# Designing a minibinder against bacterial topoisomerase II

The binder covers an exposed strand edge on bacterial topoisomerase II, the sheet face beside it and a proline-rich loop near the start of the chain. This surface offers backbone hydrogen bonds and a mix of nonpolar, histidine and acidic side chains.

Target sequence: MTNTLPTTPNPLAGHSVMQMLDVAMSAIIGDYDDTDLVPEWQWVKRMASHEHVGVKDDSAYEFTLNLAMELDVIPPALQPLLTAVQQAGVNYILFYND

Starting binder, 69 residues: SLPRDPMGRMLFVEVPIDRPLTDEEIEELGREVVRLAKAYFDPENRKIYELHRAYQEDGILHVYISILN

This is the structural model for those sequences.
């Protein structure tokens, strides 16, 4: 009796949905002690659009970087990763401390 | 072929809200967004979608979703 035609509404219509990749910084630069002393972390903390800290920690643990923004000089150790993420068509990358 | 990629996959969803939410509402809506995203992007149920975090800021609910094999 009612509408029998199938519809495939996007339940997320009107919302921004973006792909993001996440990676442990140690997977890129190896083990480290204090994130505040690591140049790659200093750069990410400065460039990130969003930051989040874990429970009971003195420093922020997760930083979301928007690669579509203008970034200052990229640390050499991060360049291959950021290039690959951009080439995959992804604009967001979350770096986390493990 | 290349070695396995160390990167994980996520979705980042921003949902406009018309009032401040309680912590319980944030958690409930965050889980609902995960459910909706999974239904839309993974209709064949081949991946696991997990709520990574949900929080509100400046009239927007931010939802991070991990996509796992």
């Amino acid at each position: 009796m009612t509408n029998t035609l199938p519809t495939t509404p996007n339940p997320l219509a009107g919302h921004s949905v973006m792909q993001m990749l996440d990676v442990a910084m140690s997977a890129i630069i190896g083990d480290y002690d204090d994130t505040d002393l690591v140049p790659e972390w200093q750069w990410v903390k400065r460039m990130a659009s969003h930051e989040h800290v874990g429970v009971k920690d003195d420093s922020a643990y997760e930083f979301t970087l928007n690669l579509a923004m203008e970034l200052d000089v990229i640390p050499p150790a991060l360049q291959p990763l950021l290039t690959a993420v951009q080439q995959a068509g992804v604009n967001y990358i979350l770096f986390y401390n493990d | 072929s290349l070695p396995r990629d160390p990167m994980g996959r996520m979705l980042f969803v921003e949902v406009p809200i018309d009032r401040p939410l309680t912590d319980e509402e944030i958690e409930e809506l965050g889980r609902e967004v995960v459910r909706l995203a999974k239904a839309y992007f993974d209709p064949e149920n081949r991946k696991i979608y997990e709520l990574h975090r949900a929080y509100q800021e400046d009239g927007i609910l931010h939802v991070y979703i991990s996509i796992l094999n």

The binder's first strand pairs with the target strand from Ser16 to Asp22. Its second and third strands lie against the sheet around target His52, and its helix meets target Pro11 and Leu12. All structures and binding effects described here come from computation, not experiment.

## 1. F12R and V13S

It would seem that F12R with V13S leaves predicted affinity far lower. In the starting binder, Phe12 rests against target Met18, His50 and Tyr92, and Val13 against target Val17. The variant cannot be placed reliably on the target. Losing two nonpolar side chains may undermine the strand pairing, but neither swap can be blamed alone.

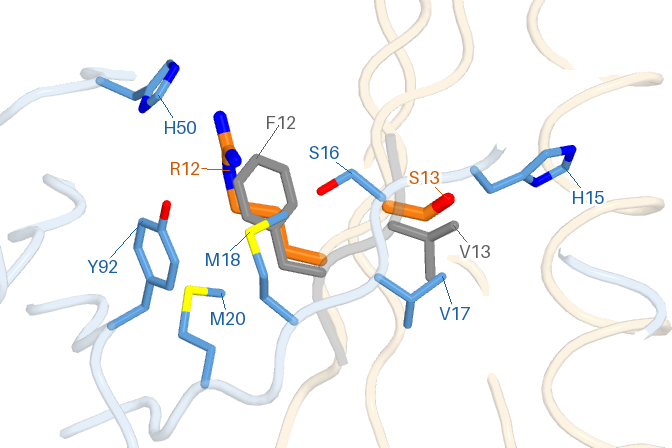
F12R and V13S near target Val17, Met18, His50 and Tyr92, with old side chains gray, new ones orange and target residues blue. Only one of the repeated predictions is pictured each time, with dashes for its possible hydrogen bonds; the description keeps to bonds found in a majority of the models.

## 2. Y55F

Mutant Y55F shows enhanced binding in the model and is carried forward. Binder Tyr55 touches and hydrogen-bonds to target His52. Phe55 gives up that bond but lies against both target His50 and His52, while binder Glu57 gains a hydrogen bond to target His50. Without its hydroxyl, the ring may settle better across the histidines.

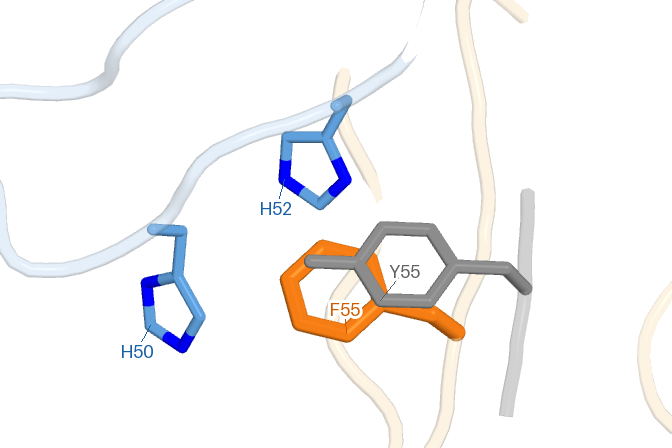
Y55F beside target His50 and His52.

## 3. E25F

Consider E25F, which is predicted to worsen binding. Neither side chain at this position in the binder's helix makes a lasting contact with the target, so the contacts do not explain the loss.

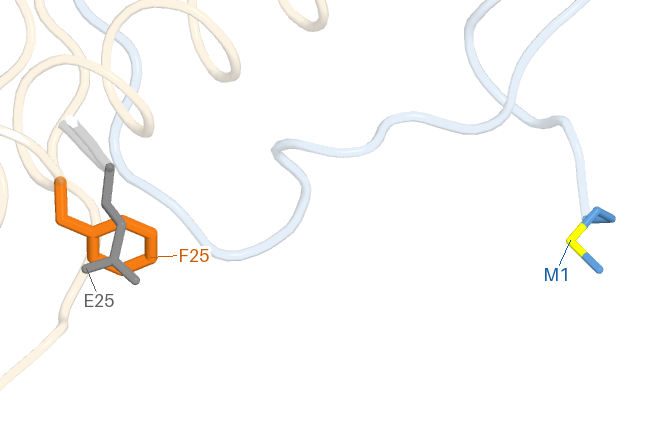
E25F, shown with target Met1.

## 4. F55M

Compared with the best design so far, F55M produces far looser predicted binding. Binder Met55 keeps target His52 but loses His50, and binder Glu57 loses its hydrogen bond there too. A flexible chain seems a poor substitute for a flat ring spanning both histidines.

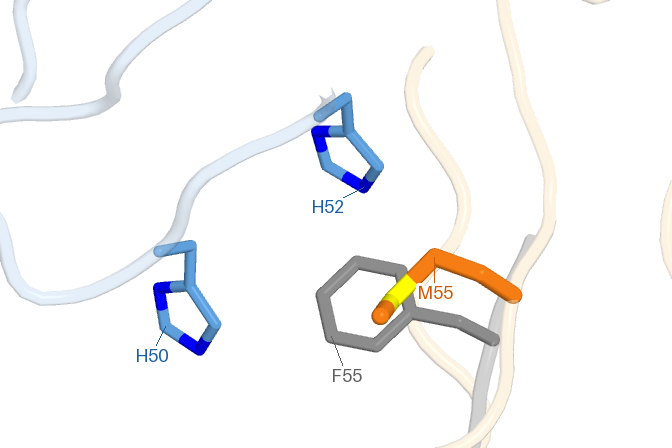
F55M beside target His50 and His52.

## 5. Y64S

Y64S appears to leave computed affinity much lower. Tyr64, on the binder's third strand, nestles against target Met20 and Leu94 and hydrogen-bonds to target His52 and Thr64. Serine only grazes Met20. It also has a hydroxyl, but is presumably too short to deliver it or fill the space.

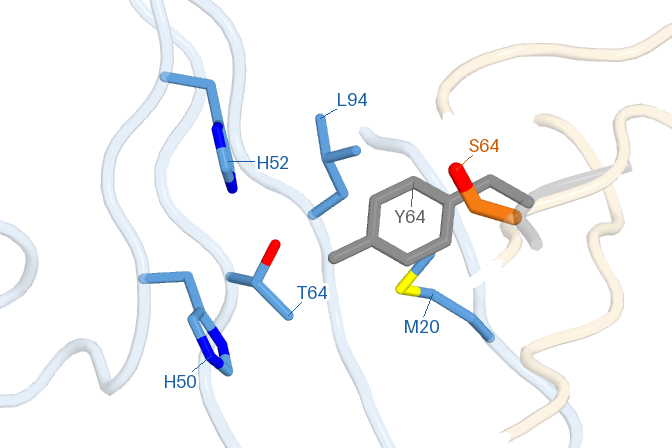
Y64S among target Met20, His52, Thr64 and Leu94.

## 6. D5P and I17V

In the mutant with D5P and I17V, predicted binding is enhanced, and both loop swaps are kept. Binder Asp5 has no stable partner, whereas Pro5 hydrogen-bonds through its backbone to target Tyr96. Next to it, binder Arg4 now leans on Tyr96 and forms salt bridges with target Asp22 and Glu62.

Proline restricts the backbone and may hold Arg4 in place. Binder position 17 makes no steady contact before or after, though this round cannot separate the two swaps.

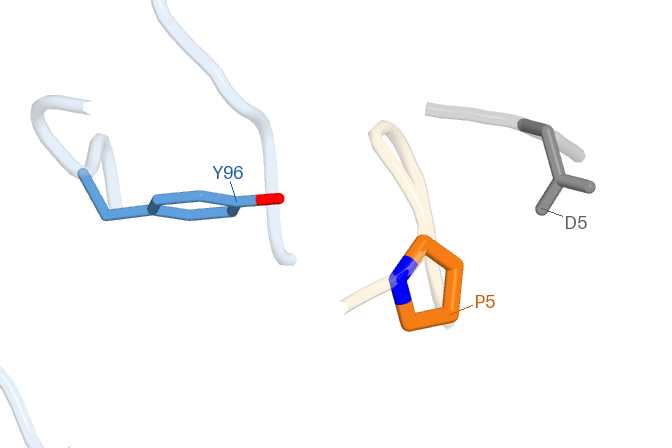
D5P near target Tyr96, with the old binder laid onto the new pose.

## 7. M10I

Take M10I, which is expected to worsen binding sharply. Like methionine, isoleucine on the binder's first strand makes a backbone hydrogen bond with target Met20 and touches Met20 and Asp22. Yet binder Arg4 loses all three partners. Branching close to the backbone may disturb the nearby loop's fit.

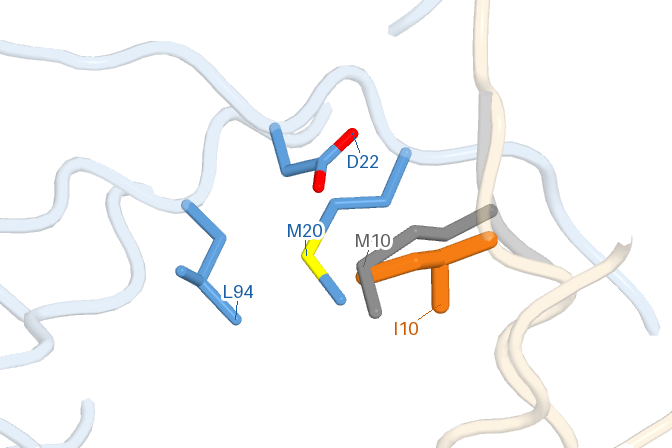
M10I near target Met20, Asp22 and Leu94.

## 8. H52N and E57Q

Against the best design so far, H52N with E57Q produces much looser modelled binding. On the second strand, binder His52 hydrogen-bonds to target Glu62, and binder Glu57 to target His50. Both amides merely brush the target, and binder Arg53 loses its salt bridge to Glu62. Polarity alone seems insufficient, though each swap's share is unknown.

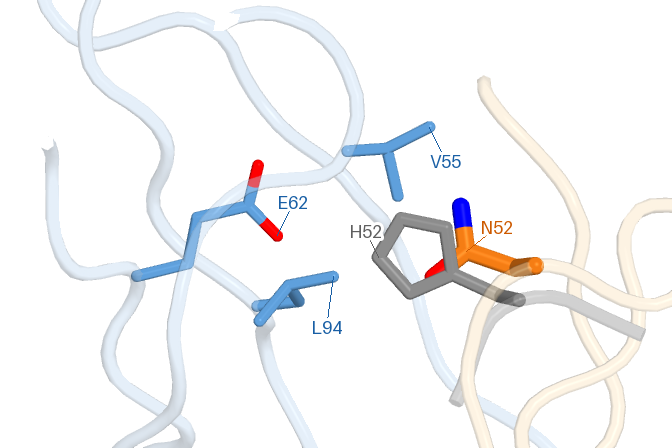
H52N near target Val55, Glu62 and Leu94.

## 9. R53W

It would seem that R53W leaves predicted affinity about where it was, so arginine stays. Binder Trp53 still lies against target His52, but lacks arginine's salt bridge to target Glu62 and hydrogen bond to the backbone of target Val53. The broad ring may compensate, or those polar links may be worth little.

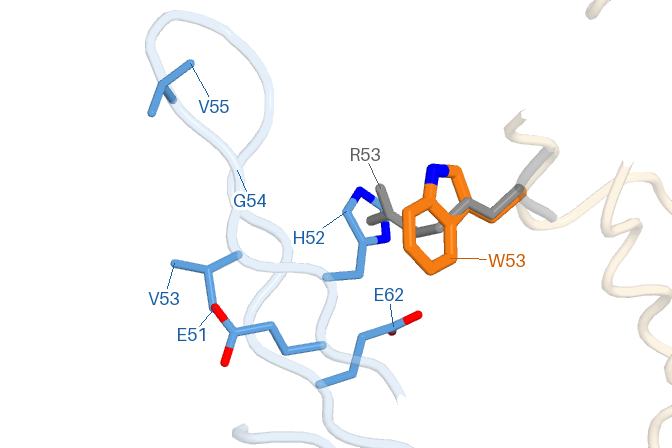
R53W near target His52, Val53 and Glu62.

## 10. F12Q

For mutant F12Q, computed binding is diminished. Binder Gln12 retains the backbone hydrogen bond to target Met18 and the contact with target Tyr92, but loses phenylalanine's packing against Met18. A polar amide probably makes a poorer cover for this greasy patch.

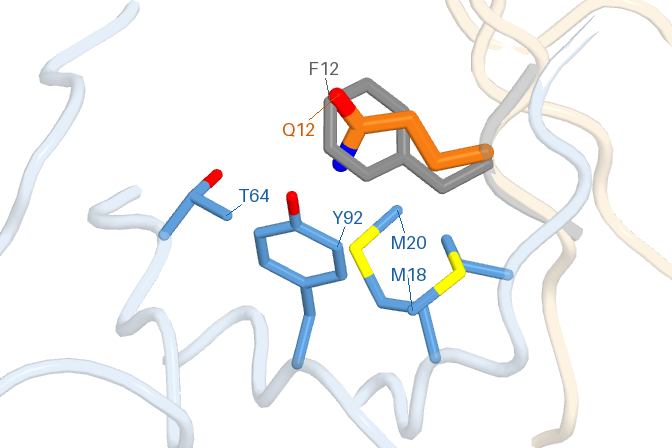
F12Q beside target Met18, Met20 and Tyr92.

## 11. P16S

Consider P16S, which is predicted to leave binding much the same and is not kept. Pro16, at the end of the binder's first strand, skims target Gly14 and His15, and serine skims only His15. There is apparently little contact here to lose.

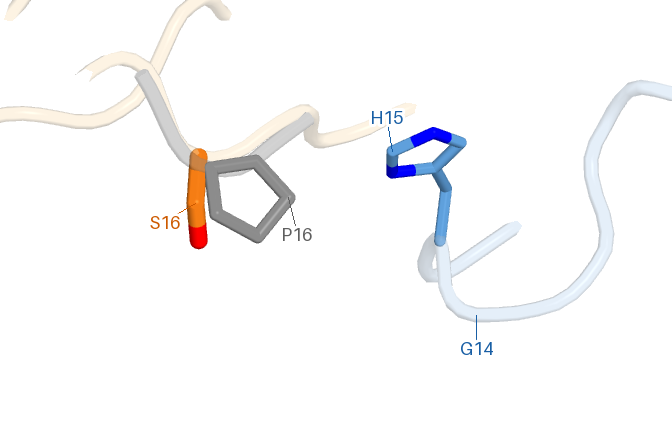
P16S near target Gly14 and His15.

## 12. F41M and R53N

F41M with R53N, compared with the best design so far, produces far looser predicted binding. Phe41 on the binder's helix covers target Val17, while methionine finds no lasting contact. Binder Asn53 touches target Gly54 in place of arginine's partners, and binder Phe55 slips off target His50.

Since tryptophan is tolerated at position 53, the lost salt bridge is unlikely to be the whole cause. Lost packing at either position could contribute.

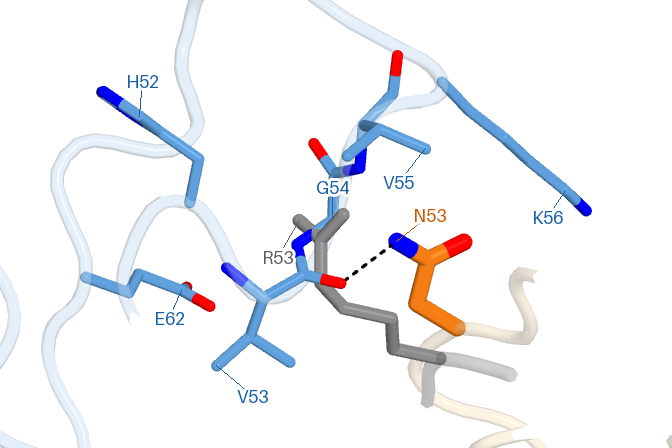
R53N near target His52, Gly54 and Glu62.

## 13. M7K

M7K appears to leave modelled affinity far lower. Binder Met7, early in the first strand, rests on target Val23. Lysine holds no steady contact, and binder Arg4 again loses its partners. A charge probably suits this nonpolar spot badly and unsettles the adjoining loop.

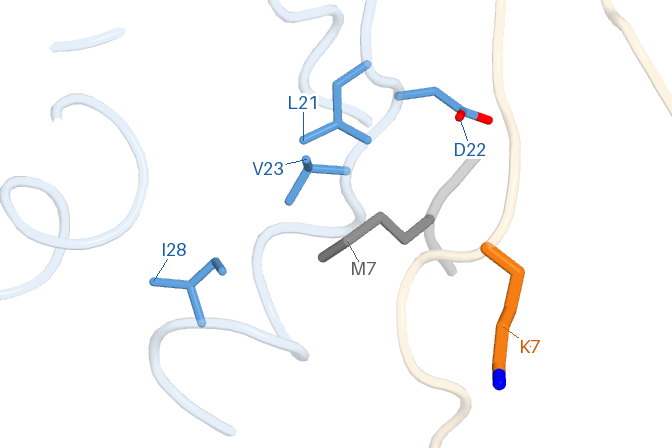
M7K near target Leu21, Val23 and Ile28.

## 14. R9P

Mutant R9P has enhanced predicted binding and becomes the best design so far. Binder Arg9 only brushes target Gln19 and Met20, and proline only Met20, but binder Met10 gains contact with target Leu94.

Proline often disrupts strands because it lacks a backbone NH. Here the pairing bonds come from its neighbours, binder Gly8 and Met10, so it may stiffen the strand without sacrificing them.

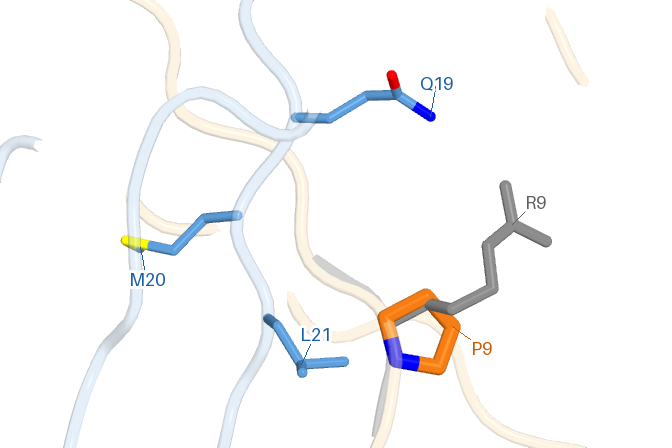
R9P opposite target Gln19, Met20 and Leu21.

## 15. R4K and Y64N

Take R4K with Y64N, a pair expected to worsen binding greatly. Binder Lys4 keeps the salt bridge to target Asp22 but loses Glu62 and Tyr96. Binder Asn64 keeps target Met20 but loses Leu94 and both of tyrosine's hydrogen bonds. Each replacement does only part of the old job, and either could account for the drop.

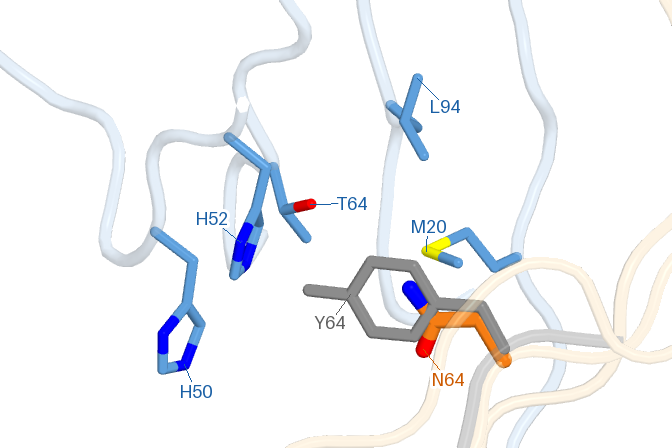
Y64N among target Met20, His52, Thr64 and Leu94.

## 16. F55L and E57A

Relative to the best design so far, F55L with E57A produces much looser computed binding. Binder Leu55 reaches target His52 alone, and Ala57 cannot form glutamate's hydrogen bond. Both positions thus let go of target His50, as in round 4, although their separate costs are unresolved.

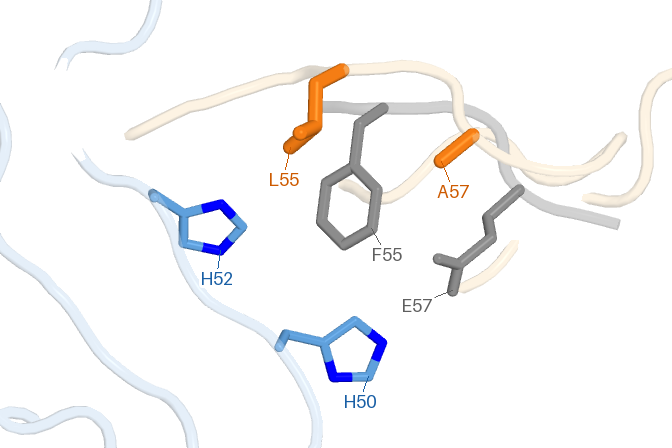
F55L and E57A beside target His50 and His52.

## 17. F12M

It would seem that F12M leaves predicted affinity roughly unchanged, and phenylalanine stays. Binder Met12 preserves the backbone hydrogen bond and the packing against target Met18, Met20 and Tyr92. Set beside the glutamine result, this suggests that the position needs nonpolar bulk, with or without a ring.

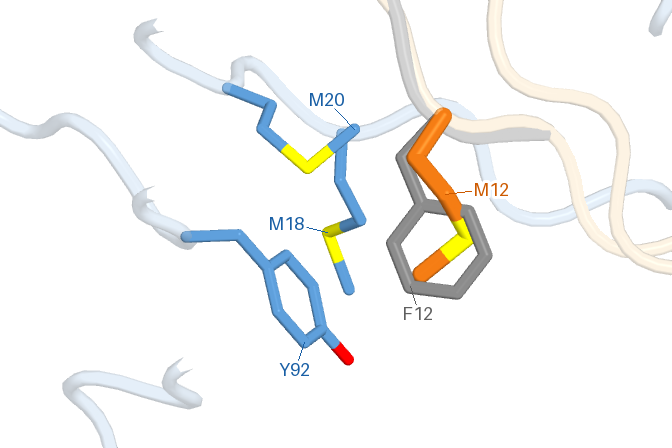
F12M beside target Met18, Met20 and Tyr92.

## 18. R4A

In mutant R4A, modelled binding is greatly diminished. Alanine loses arginine's contacts with target Asp22, Glu62 and Tyr96. The backbone hydrogen bonds from binder Pro5 and Pro6 to target Tyr96 and Ala24 also disappear. This single swap suggests that Arg4 anchors the whole loop.

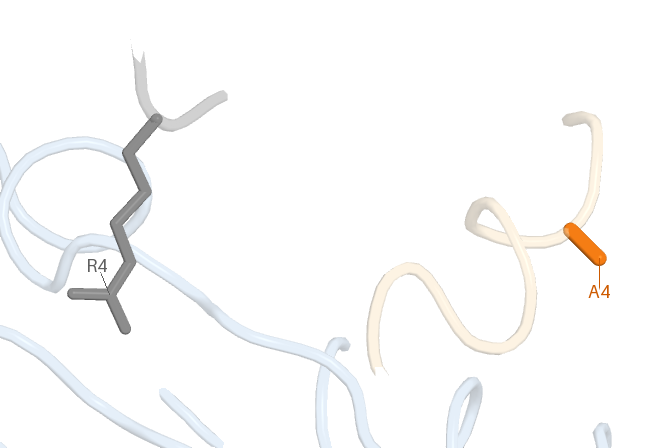
R4A, with the old binder laid onto the new pose and no target residue close enough to draw.

## What this target wants from a binder

The best design overall comes from round 14 and carries D5P, R9P, I17V and Y55F. It is predicted to bind far better than the start, with a confidently modelled interface.

Final sequence: SLPRPPMGPMLFVEVPVDRPLTDEEIEELGREVVRLAKAYFDPENRKIYELHRAFQEDGILHVYISILN

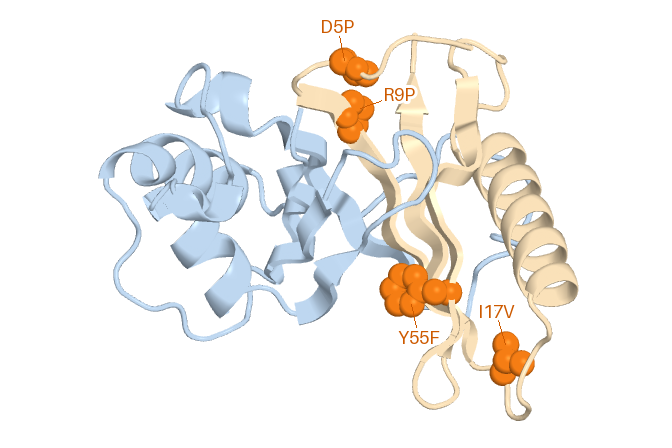
The final complex, with the target pale blue, the binder pale orange and side chains that differ from the start as orange spheres.

The predictions favor a binder strand that pairs through positions 8, 10, 12 and 14 with target Asp22, Met20, Met18 and Ser16. Along it, they prefer methionine at 7 and 10, proline at 9, and a sizeable nonpolar residue, phenylalanine or methionine, at 12.

Across the sheet, they favor binder Phe55 spanning target His50 and His52, and binder Tyr64 combining packing with hydrogen bonds. Binder His52 and Glu57 appear to add useful polar links, though neither is changed alone. In the loop, binder Arg4, with Pro5 beside it, ties together target Asp22, Glu62 and Tyr96.

Binder position 16 tolerates serine, and 53 tolerates tryptophan. The predictions argue against removing Arg4, placing lysine at 7, isoleucine at 10 or a polar residue at 12, and giving up the rings at 55 and 64.